Substitutions in a minibinder against MoaE

The target was the molybdenum cofactor biosynthesis protein MoaE from an unclassified Candidatus Bathyarchaeota, and the sequence used may represent one domain of it.

Target sequence: MTTNAGVHEKGTFSISELINNAKRSKDYEKTGAIALFIGVTRGETLEGEKVQKLTLEAYEEKANEVLSKICDDLSQKPGIVDVQIHHLLGEFNIGEDIVYVSVAGSQRTDVFPVLREAVERYKNEAPVFKKEHVINTKGSVSEYWVSEKDKKSHKHNDEDFRG

Starting sequence of the 81-residue minibinder: PSPRYSRQMEFLLMFLENQSAGAKPENRRAAQRFIDDARAGGAFDPARELERAEAAREEVRDDPVVVDALETIAQDNVGNL

Backbone model:
């Protein structure tokens, strides 16, 4: 049984599988556009620390449930044919893919807003957590766990928070 | 404390925090009290944490998103009994 969502051990899910799943979806003949989001291991934090590698773990059963719910919800939007979210787990080097999101729909104006919402929802709702292995400016290594929810990296100015 | 408890509880508390961020003030405060109590706690006791999770779940029962997060914590603690 093909699933539209879930977490996967690194190396067990690929971009080719993502596209093939979309093309096998029910009502694919109604599709006029497919949009993809690929999350990638960045070589530095938003604070400029050098990233050595990234470890991703999840509370897997709940993560699968949450990701499936997001995809089911968004598949009900007008003009949408298929929504997939597949998050990889394990250890990742700089530049390696960590998450795939796919939205197929009738036309780009149906697809783009749903892709944005899928990405925002998985980051905020799924219990997937990352540990960044970073070298600070003094050459010391540090490691800590954070959620996939975006840090508020663009500070709002009460004097200093404007980007 | 076992590595599973520390890491799993950390994940579950972050999950609850994320899921409650958009909740009504009283439900967000109830979730935050649970989180603060768990972070202040001493030795891990799954029966006590289950009771805490179930009590917090009752307090926020009108918010299914926060309830689901607390239920996940409760189910994890049942598995550790």
């Amino acid at each position: 049984m093909t699933t539209n969502a879930g977490v996967h051990e690194k190396g067990t899910f690929s971009i080719s599988e993502l596209i093939n799943n979309a093309k096998r979806s029910k009502d694919y003949e109604k599709t006029g556009a497919i949009a993809l989001f690929i999350g990638v291991t960045r070589g530095e934090t938003l604070e400029g620390e050098k990233v050595q590698k990234l470890t991703l773990e999840a509370y897997e059963e709940k993560a699968n449930e949450v990701l499936s719910k997001i995809c089911d919800d968004l598949s009900q939007k007008p003009g949408i044919v298929d929504v997939q979210i597949h998050h990889l787990l394990g250890e990742f080097n700089i530049g390696e893919d960590i998450v795939y999101v796919s939205v197929a729909g009738s036309q780009r104006t149906d697809v783009f807003p749903v892709l944005r919402e899928a990405v925002e929802r998985y980051k905020n709702e799924a219990p997937v957590f990352k540990k960044e292995h970073v070298i600070n400016t003094k050459g010391s290594v540090s490691e800590y766990w954070v959620s996939e929810k975006d840090k508020k990296s663009h500070k709002h100015n009460d004097e200093d928070f404007r980007g | 404390p076992s590595p599973r408890y520390s890491r799993q509880m950390e994940f579950l508390l972050m999950f609850l925090e994320n899921q409650s961020a958009g909740a009504k003030p009283e439900n967000r405060r109830a979730a935050q009290r649970f989180i603060d109590d768990a972070r202040a706690g001493g030795a891990f006791d799954p029966a006590r944490e289950l009771e805490r999770a179930e009590a917090a779940r009752e307090e926020v029962r009108d918010d299914p998103v926060v309830v689901d997060a607390l239920e996940t914590i409760a189910q994890d603690n049942v598995g550790n009994l």

The site on the target included the strand residues E57, F129 and W145, the loop residues Y59, P127 and S147, and a helix carrying E61, K62 and E65. It therefore offered aromatic surface bordered by charged side chains. Helix 1 of the starting binder lay across this surface through R7, Q8, F11, L12, M14, F15 and N18, while helix 4 met target Y59 and K62 through D68, T72 and D76.

All structures and binding effects described here were computed, and none was measured in an experiment. Each variant was compared with the parent sequence, meaning the best design available at that point.

T72->L, in binder helix 4, was predicted to weaken binding greatly. The threonine had rested against target Y59 and K62 and formed a hydrogen bond with the lysine. Leucine is larger and has no hydroxyl, so crowding or lost polarity may have been responsible, but the variant could not be placed reliably on the target.

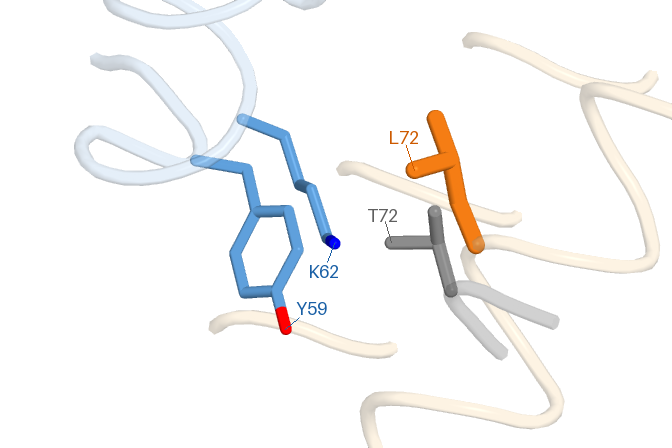
Binder T72->L beside target Y59 and K62, with the old side chain in gray, the new one in orange and target residues in blue. In every panel, a dashed line is a polar contact in that particular model; some don't hold up in repeat predictions, and the text doesn't count them.

N18->H, in helix 1, was predicted to destabilize the complex. The asparagine had made a hydrogen bond to target S147. A histidine ring may not have reproduced the geometry of that amide, although the modelled arrangement was too uncertain to show its contacts.

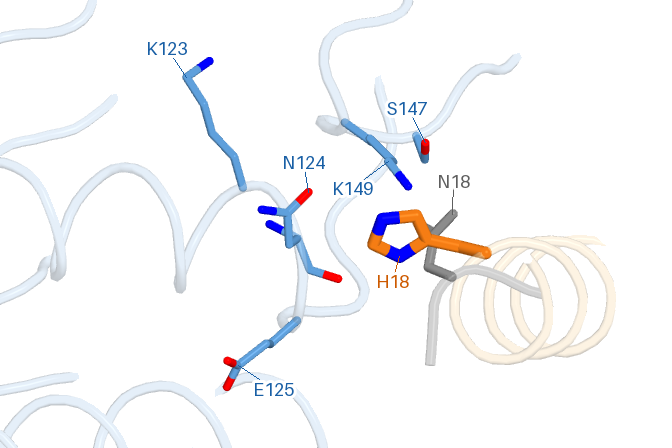
Binder N18->H near target N124, E125, S147 and K149.

With D68->T in helix 4, predicted binding became much weaker. The aspartate had formed a salt bridge with target K62 while lying close to the like charge of target E65. Threonine removed the charge behind both effects, which suggested that the attraction mattered more than the repulsion. No dependable structure was obtained to check this.

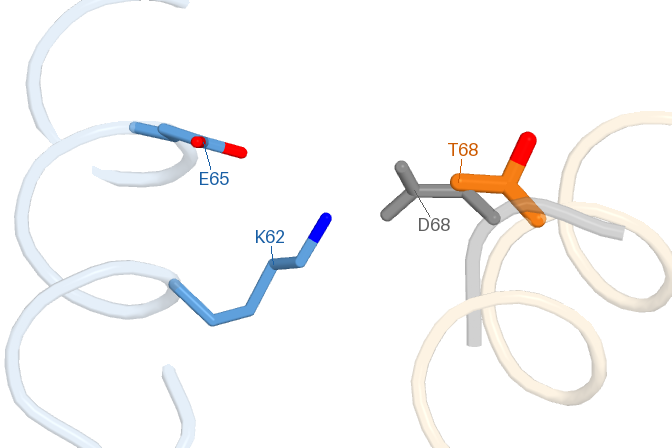
Binder D68->T with target K62 and E65.

F11->V, in helix 1, was predicted to destabilize the complex severely. The phenylalanine had lain against target E57, F129 and W145, all in strands. The position of the variant was unresolved, but a short, beta-branched valine probably reached that surface poorly, and valine is also less suited to a helix.

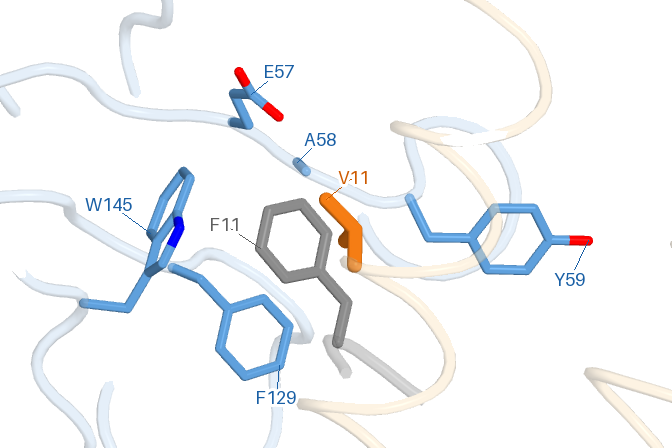
Binder F11->V facing target E57, Y59, F129 and W145.

N18->R left predicted binding essentially unchanged. In place of the hydrogen bond to target S147, the arginine bonded to the backbone of target N124 and A126 and leaned on N124. Elsewhere, binder R7 lost its contact with target W145. The gains and losses appeared to balance, and the parent sequence kept its asparagine.

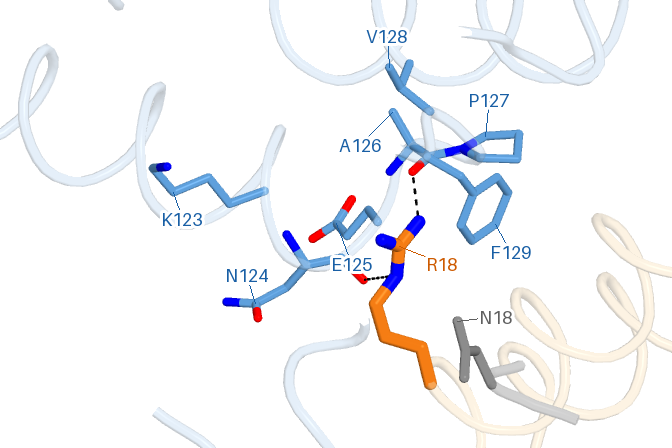
Binder N18->R alongside target N124, E125, A126 and P127.

F11->Y was predicted to weaken binding. Tyrosine preserved the ring that had touched target E57, F129 and W145, but added a hydroxyl that needs room and, if buried, a hydrogen-bonding partner. The site may have offered neither, though there was no trustworthy model of the new contacts.

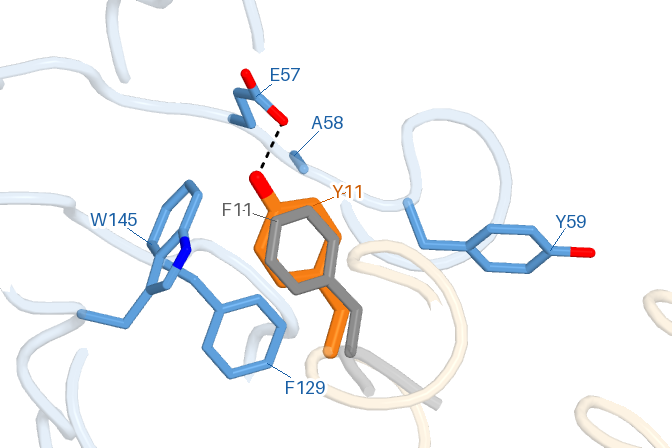
Binder F11->Y facing target E57, Y59, F129 and W145.

For T72->D, the prediction was a less stable complex. An aspartate could in principle have paired with target K62, but no well-defined binding arrangement emerged. Since leucine had also fared badly, the small, partly nonpolar threonine seemed a better fit against target Y59 and K62 than either extra bulk or a charge.

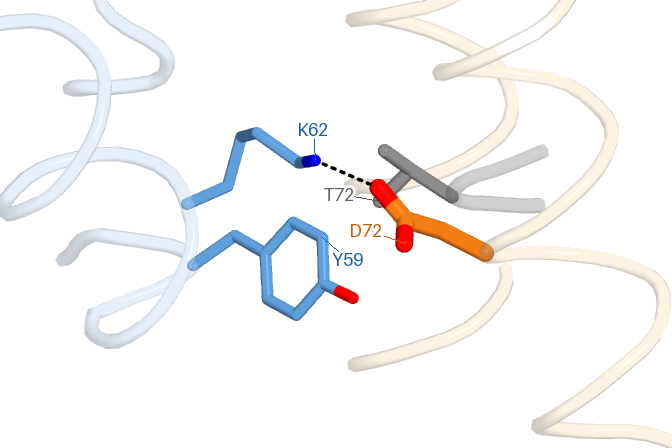
Binder T72->D next to target Y59 and K62.

F15->W, in helix 1, was predicted to strengthen binding greatly. Tryptophan kept the contacts that phenylalanine had made with target K62 and P127 and added a hydrogen bond to the backbone of target E125. Binder F11 and M14 also came into contact with target F161. An indole combines a broad nonpolar face with an NH donor that phenylalanine lacks, which plausibly suited a spot where packing surface adjoined an available backbone carbonyl. The substitution was carried into the parent sequence.

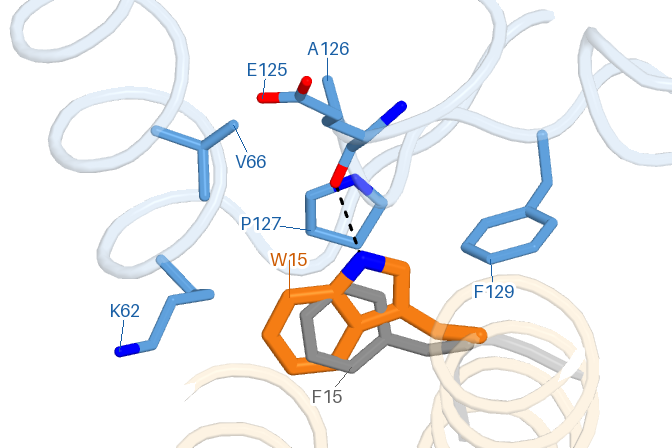
Binder F15->W among target K62, E125, P127 and F129, with the old binder laid onto the new pose.

Q8->Y, in helix 1, was predicted to destabilize this complex markedly. Both side chains touched target Y59, but in the variant binder R7 lost contact with target W145 and binder M14 with target F161. The bulky ring may have disturbed how the rest of the helix sat, without finding any new partner of its own.

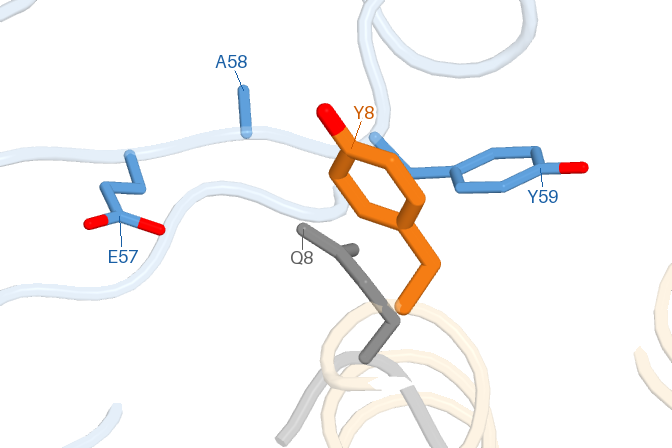
Binder Q8->Y beside target E57, A58 and Y59.

G79->R, in helix 4, was predicted to stabilize the complex. The glycine had made no consistent contact with the target, whereas arginine formed a hydrogen bond to target Y59 and a salt bridge with target E61. Its long, positively charged side chain apparently extended the interface to an acidic residue that had gone unused. Replacing glycine may also have steadied the helix. R79 joined W15 in the parent sequence.

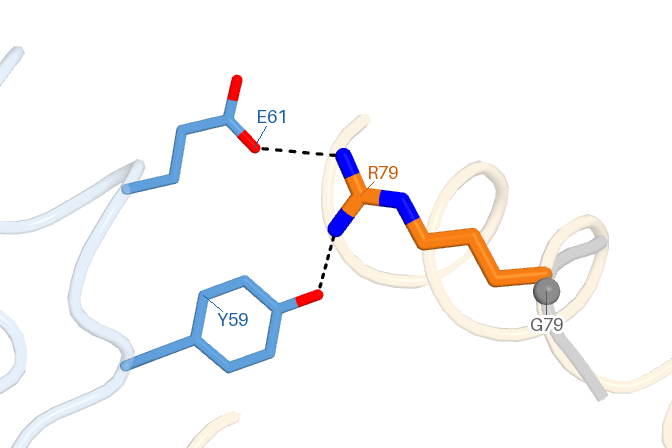
Binder G79->R with target Y59 and E61.

Much weaker binding was predicted for L12->G in helix 1. The leucine had packed against target Y59, which glycine only grazed, and the binder shifted on the target. Binder R7 gained packing against target E57 and binder N18 gained a backbone hydrogen bond to target K149, while binder M14 parted from target V146. The new contacts evidently did not make up for the missing side chain, and the flexibility of glycine may have added to the cost.

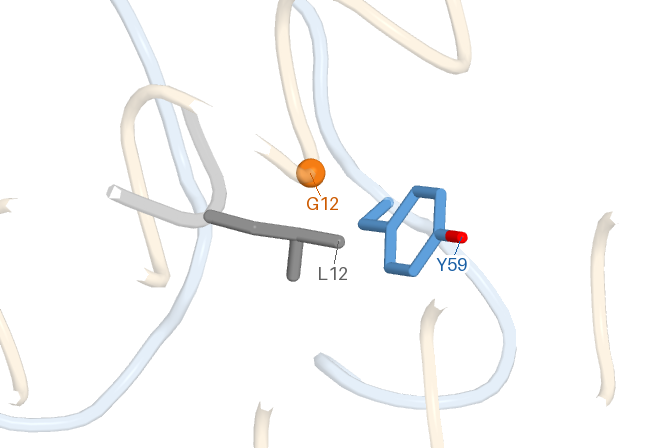
Binder L12->G next to target Y59.

T72->D, now made in the parent sequence containing W15 and R79, was predicted to weaken binding sharply. By this stage the threonine still lay against target Y59 and K62 but no longer made its hydrogen bond to the lysine. The aspartate variant again had no reliable placement. The value of threonine therefore seemed to rest more on its fit than on that bond.

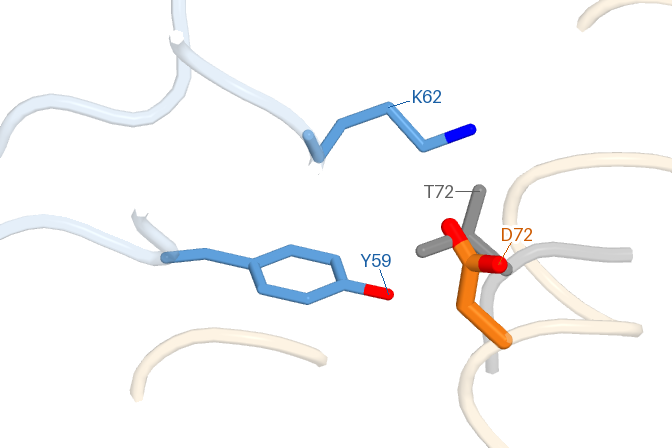
Binder T72->D shown with target Y59 and K62.

W15->R was predicted to destabilize the complex greatly. The tryptophan had covered target K62 and P127 while bonding to the backbone of target E125. Arginine can also donate hydrogen bonds, but it lacks the broad ring and would bring a positive charge near the lysine. Either difference could have mattered, and the model was too uncertain to distinguish them.

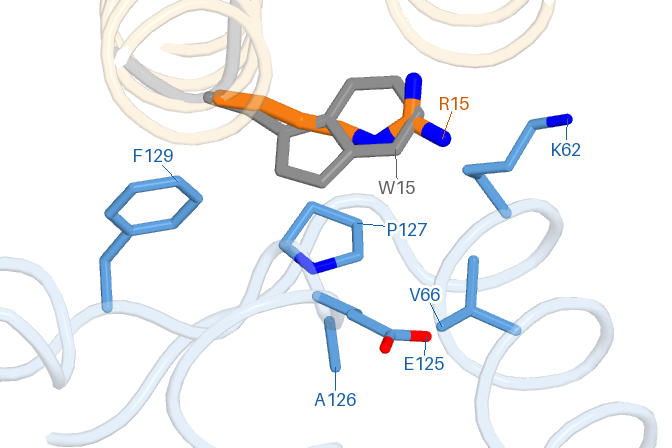
Binder W15->R among target K62, E125, P127 and F129, with the variant laid onto the earlier design's pose.

P3->E, near the start of helix 1, made no appreciable difference to predicted binding. Neither residue held a lasting contact with the target, as expected for a position outside the interface. The proline was retained.

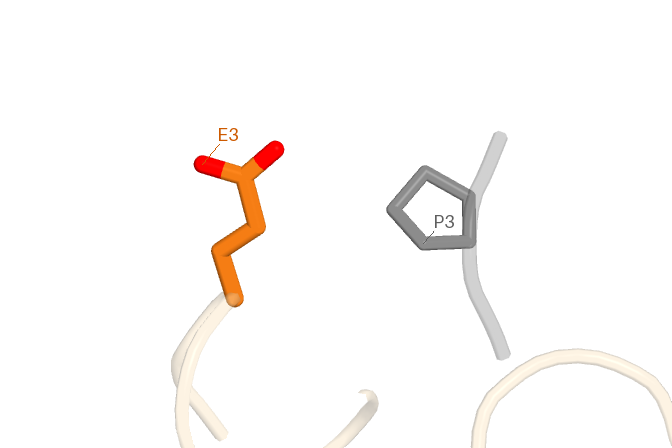
Binder P3->E, with the old binder laid onto the new pose and no target residue close enough to be drawn.

D76->S, in helix 4, was predicted to weaken binding considerably. The aspartate had both packed against target Y59 and formed a hydrogen bond with it. Serine still touched the tyrosine but lost the bond, and its smaller side chain presumably offered less surface to the ring.

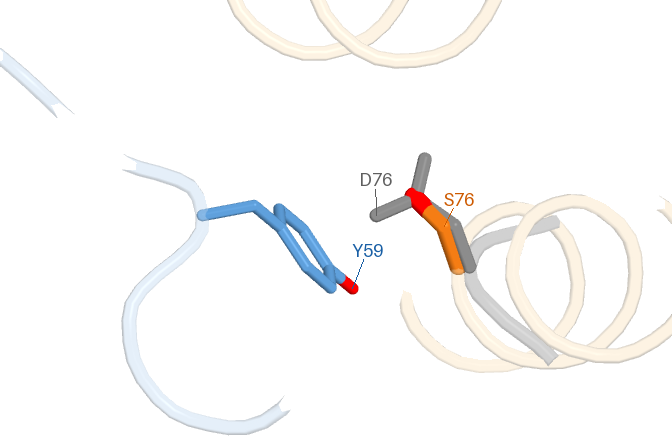
Binder D76->S beside target Y59.

D76->L was predicted to strengthen binding. Leucine likewise gave up the hydrogen bond and kept the packing on target Y59, while binder M14 lost its contact with target V146. The bond was thus dispensable, and its loss alone could not explain the serine result. A likely reading was that a larger nonpolar side chain more than replaced it, covering the ring without the cost of partly burying a charge, whereas serine gave nothing in return. L76 was carried forward.

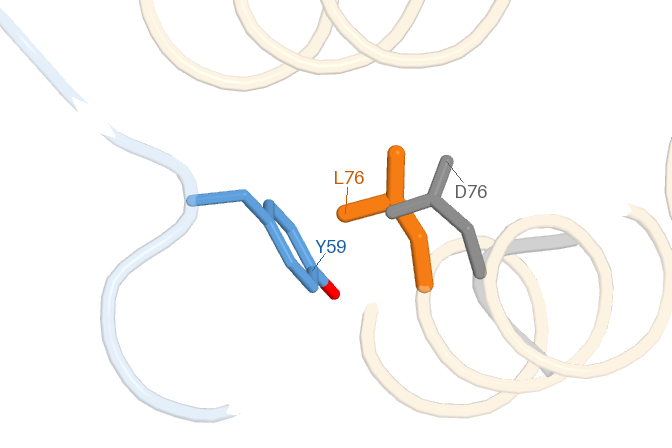
Binder D76->L beside target Y59.

A more stable complex was predicted for F11->L. Where phenylalanine had touched target E57, F129 and W145, leucine touched only F129, and binder W15 now reached F129 as well. Leucine may have been long enough to pack where valine fell short, yet compact enough to let the tryptophan settle. Valine and tyrosine had been tried before W15 was present, however, so the preference may have depended on that neighbour. L11 entered the parent sequence.

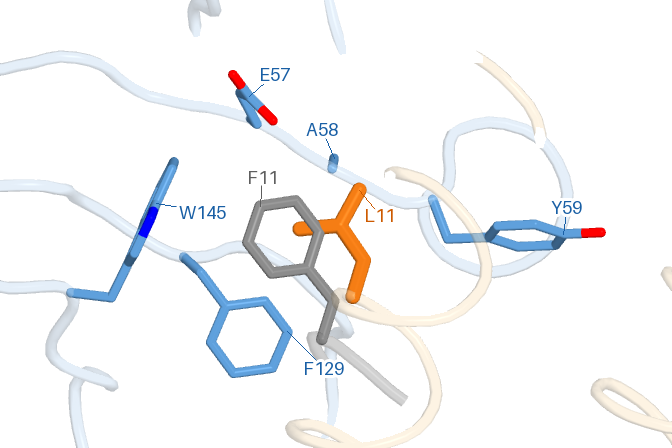
Binder F11->L facing target E57, Y59, F129 and W145.

Q8->D was predicted to leave the stability of the complex about the same. Aspartate lay against target Y59 as glutamine had. Set beside the tyrosine variant, this suggested that the position tolerated a smaller, charged side chain more readily than a bulky one. The glutamine stayed.

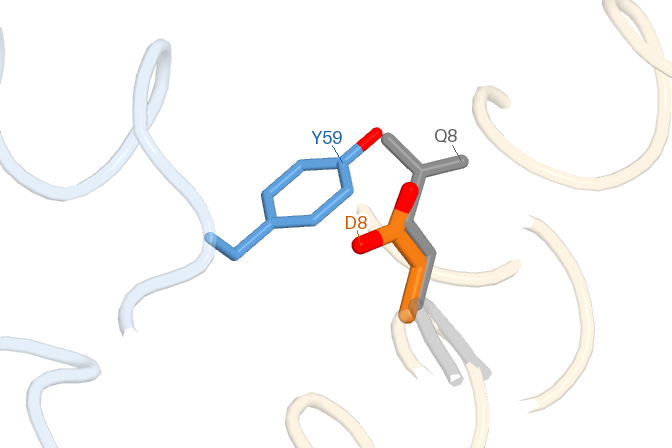
Binder Q8->D next to target Y59.

The best design overall carried F11->L + F15->W + D76->L + G79->R. It was predicted to bind far more strongly than the starting sequence, and its interface was modelled with confidence.

Final sequence: PSPRYSRQMELLLMWLENQSAGAKPENRRAAQRFIDDARAGGAFDPARELERAEAAREEVRDDPVVVDALETIAQLNVRNL

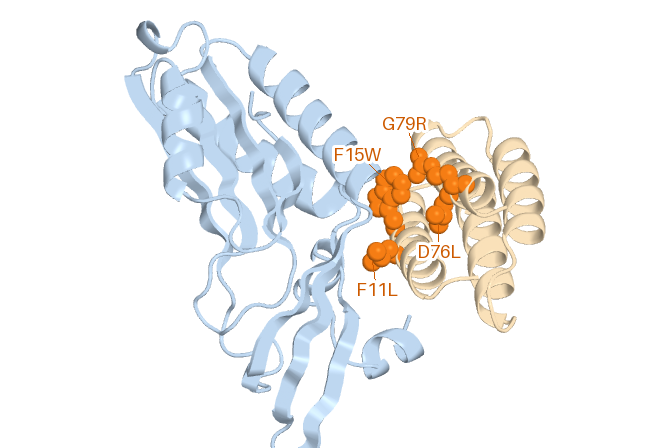
The whole final complex, with the target in pale blue, the binder in pale orange and the side chains that differ from the start as orange spheres.

On binder helix 1, the predictions favored tryptophan at position 15, where it packed against target K62, P127 and F129 and bonded to the backbone of E125. Beside it they favored a medium-sized nonpolar side chain, leucine, at position 11, which shared target F129 with binder M14. Target Y59 was the other centre of the interface, and was best served by binder leucines at 12 and 76, a compact threonine at 72 and a modest polar residue at 8. Around this packing, the favored design paired binder D68 with target K62 and binder R79 with target E61. Binder R7 paired with target E57, although neither R7 nor M14 was varied. Binder position 18 accepted asparagine or arginine, each with its own hydrogen bonds.

The predictions argued against cutting the binder's packing side chains down to valine at 11, glycine at 12 or serine at 76, and against exchanging the acid at 68 for threonine. They also disfavored tyrosine at 8 or 11, arginine at 15, histidine at 18, and both leucine and aspartate at 72.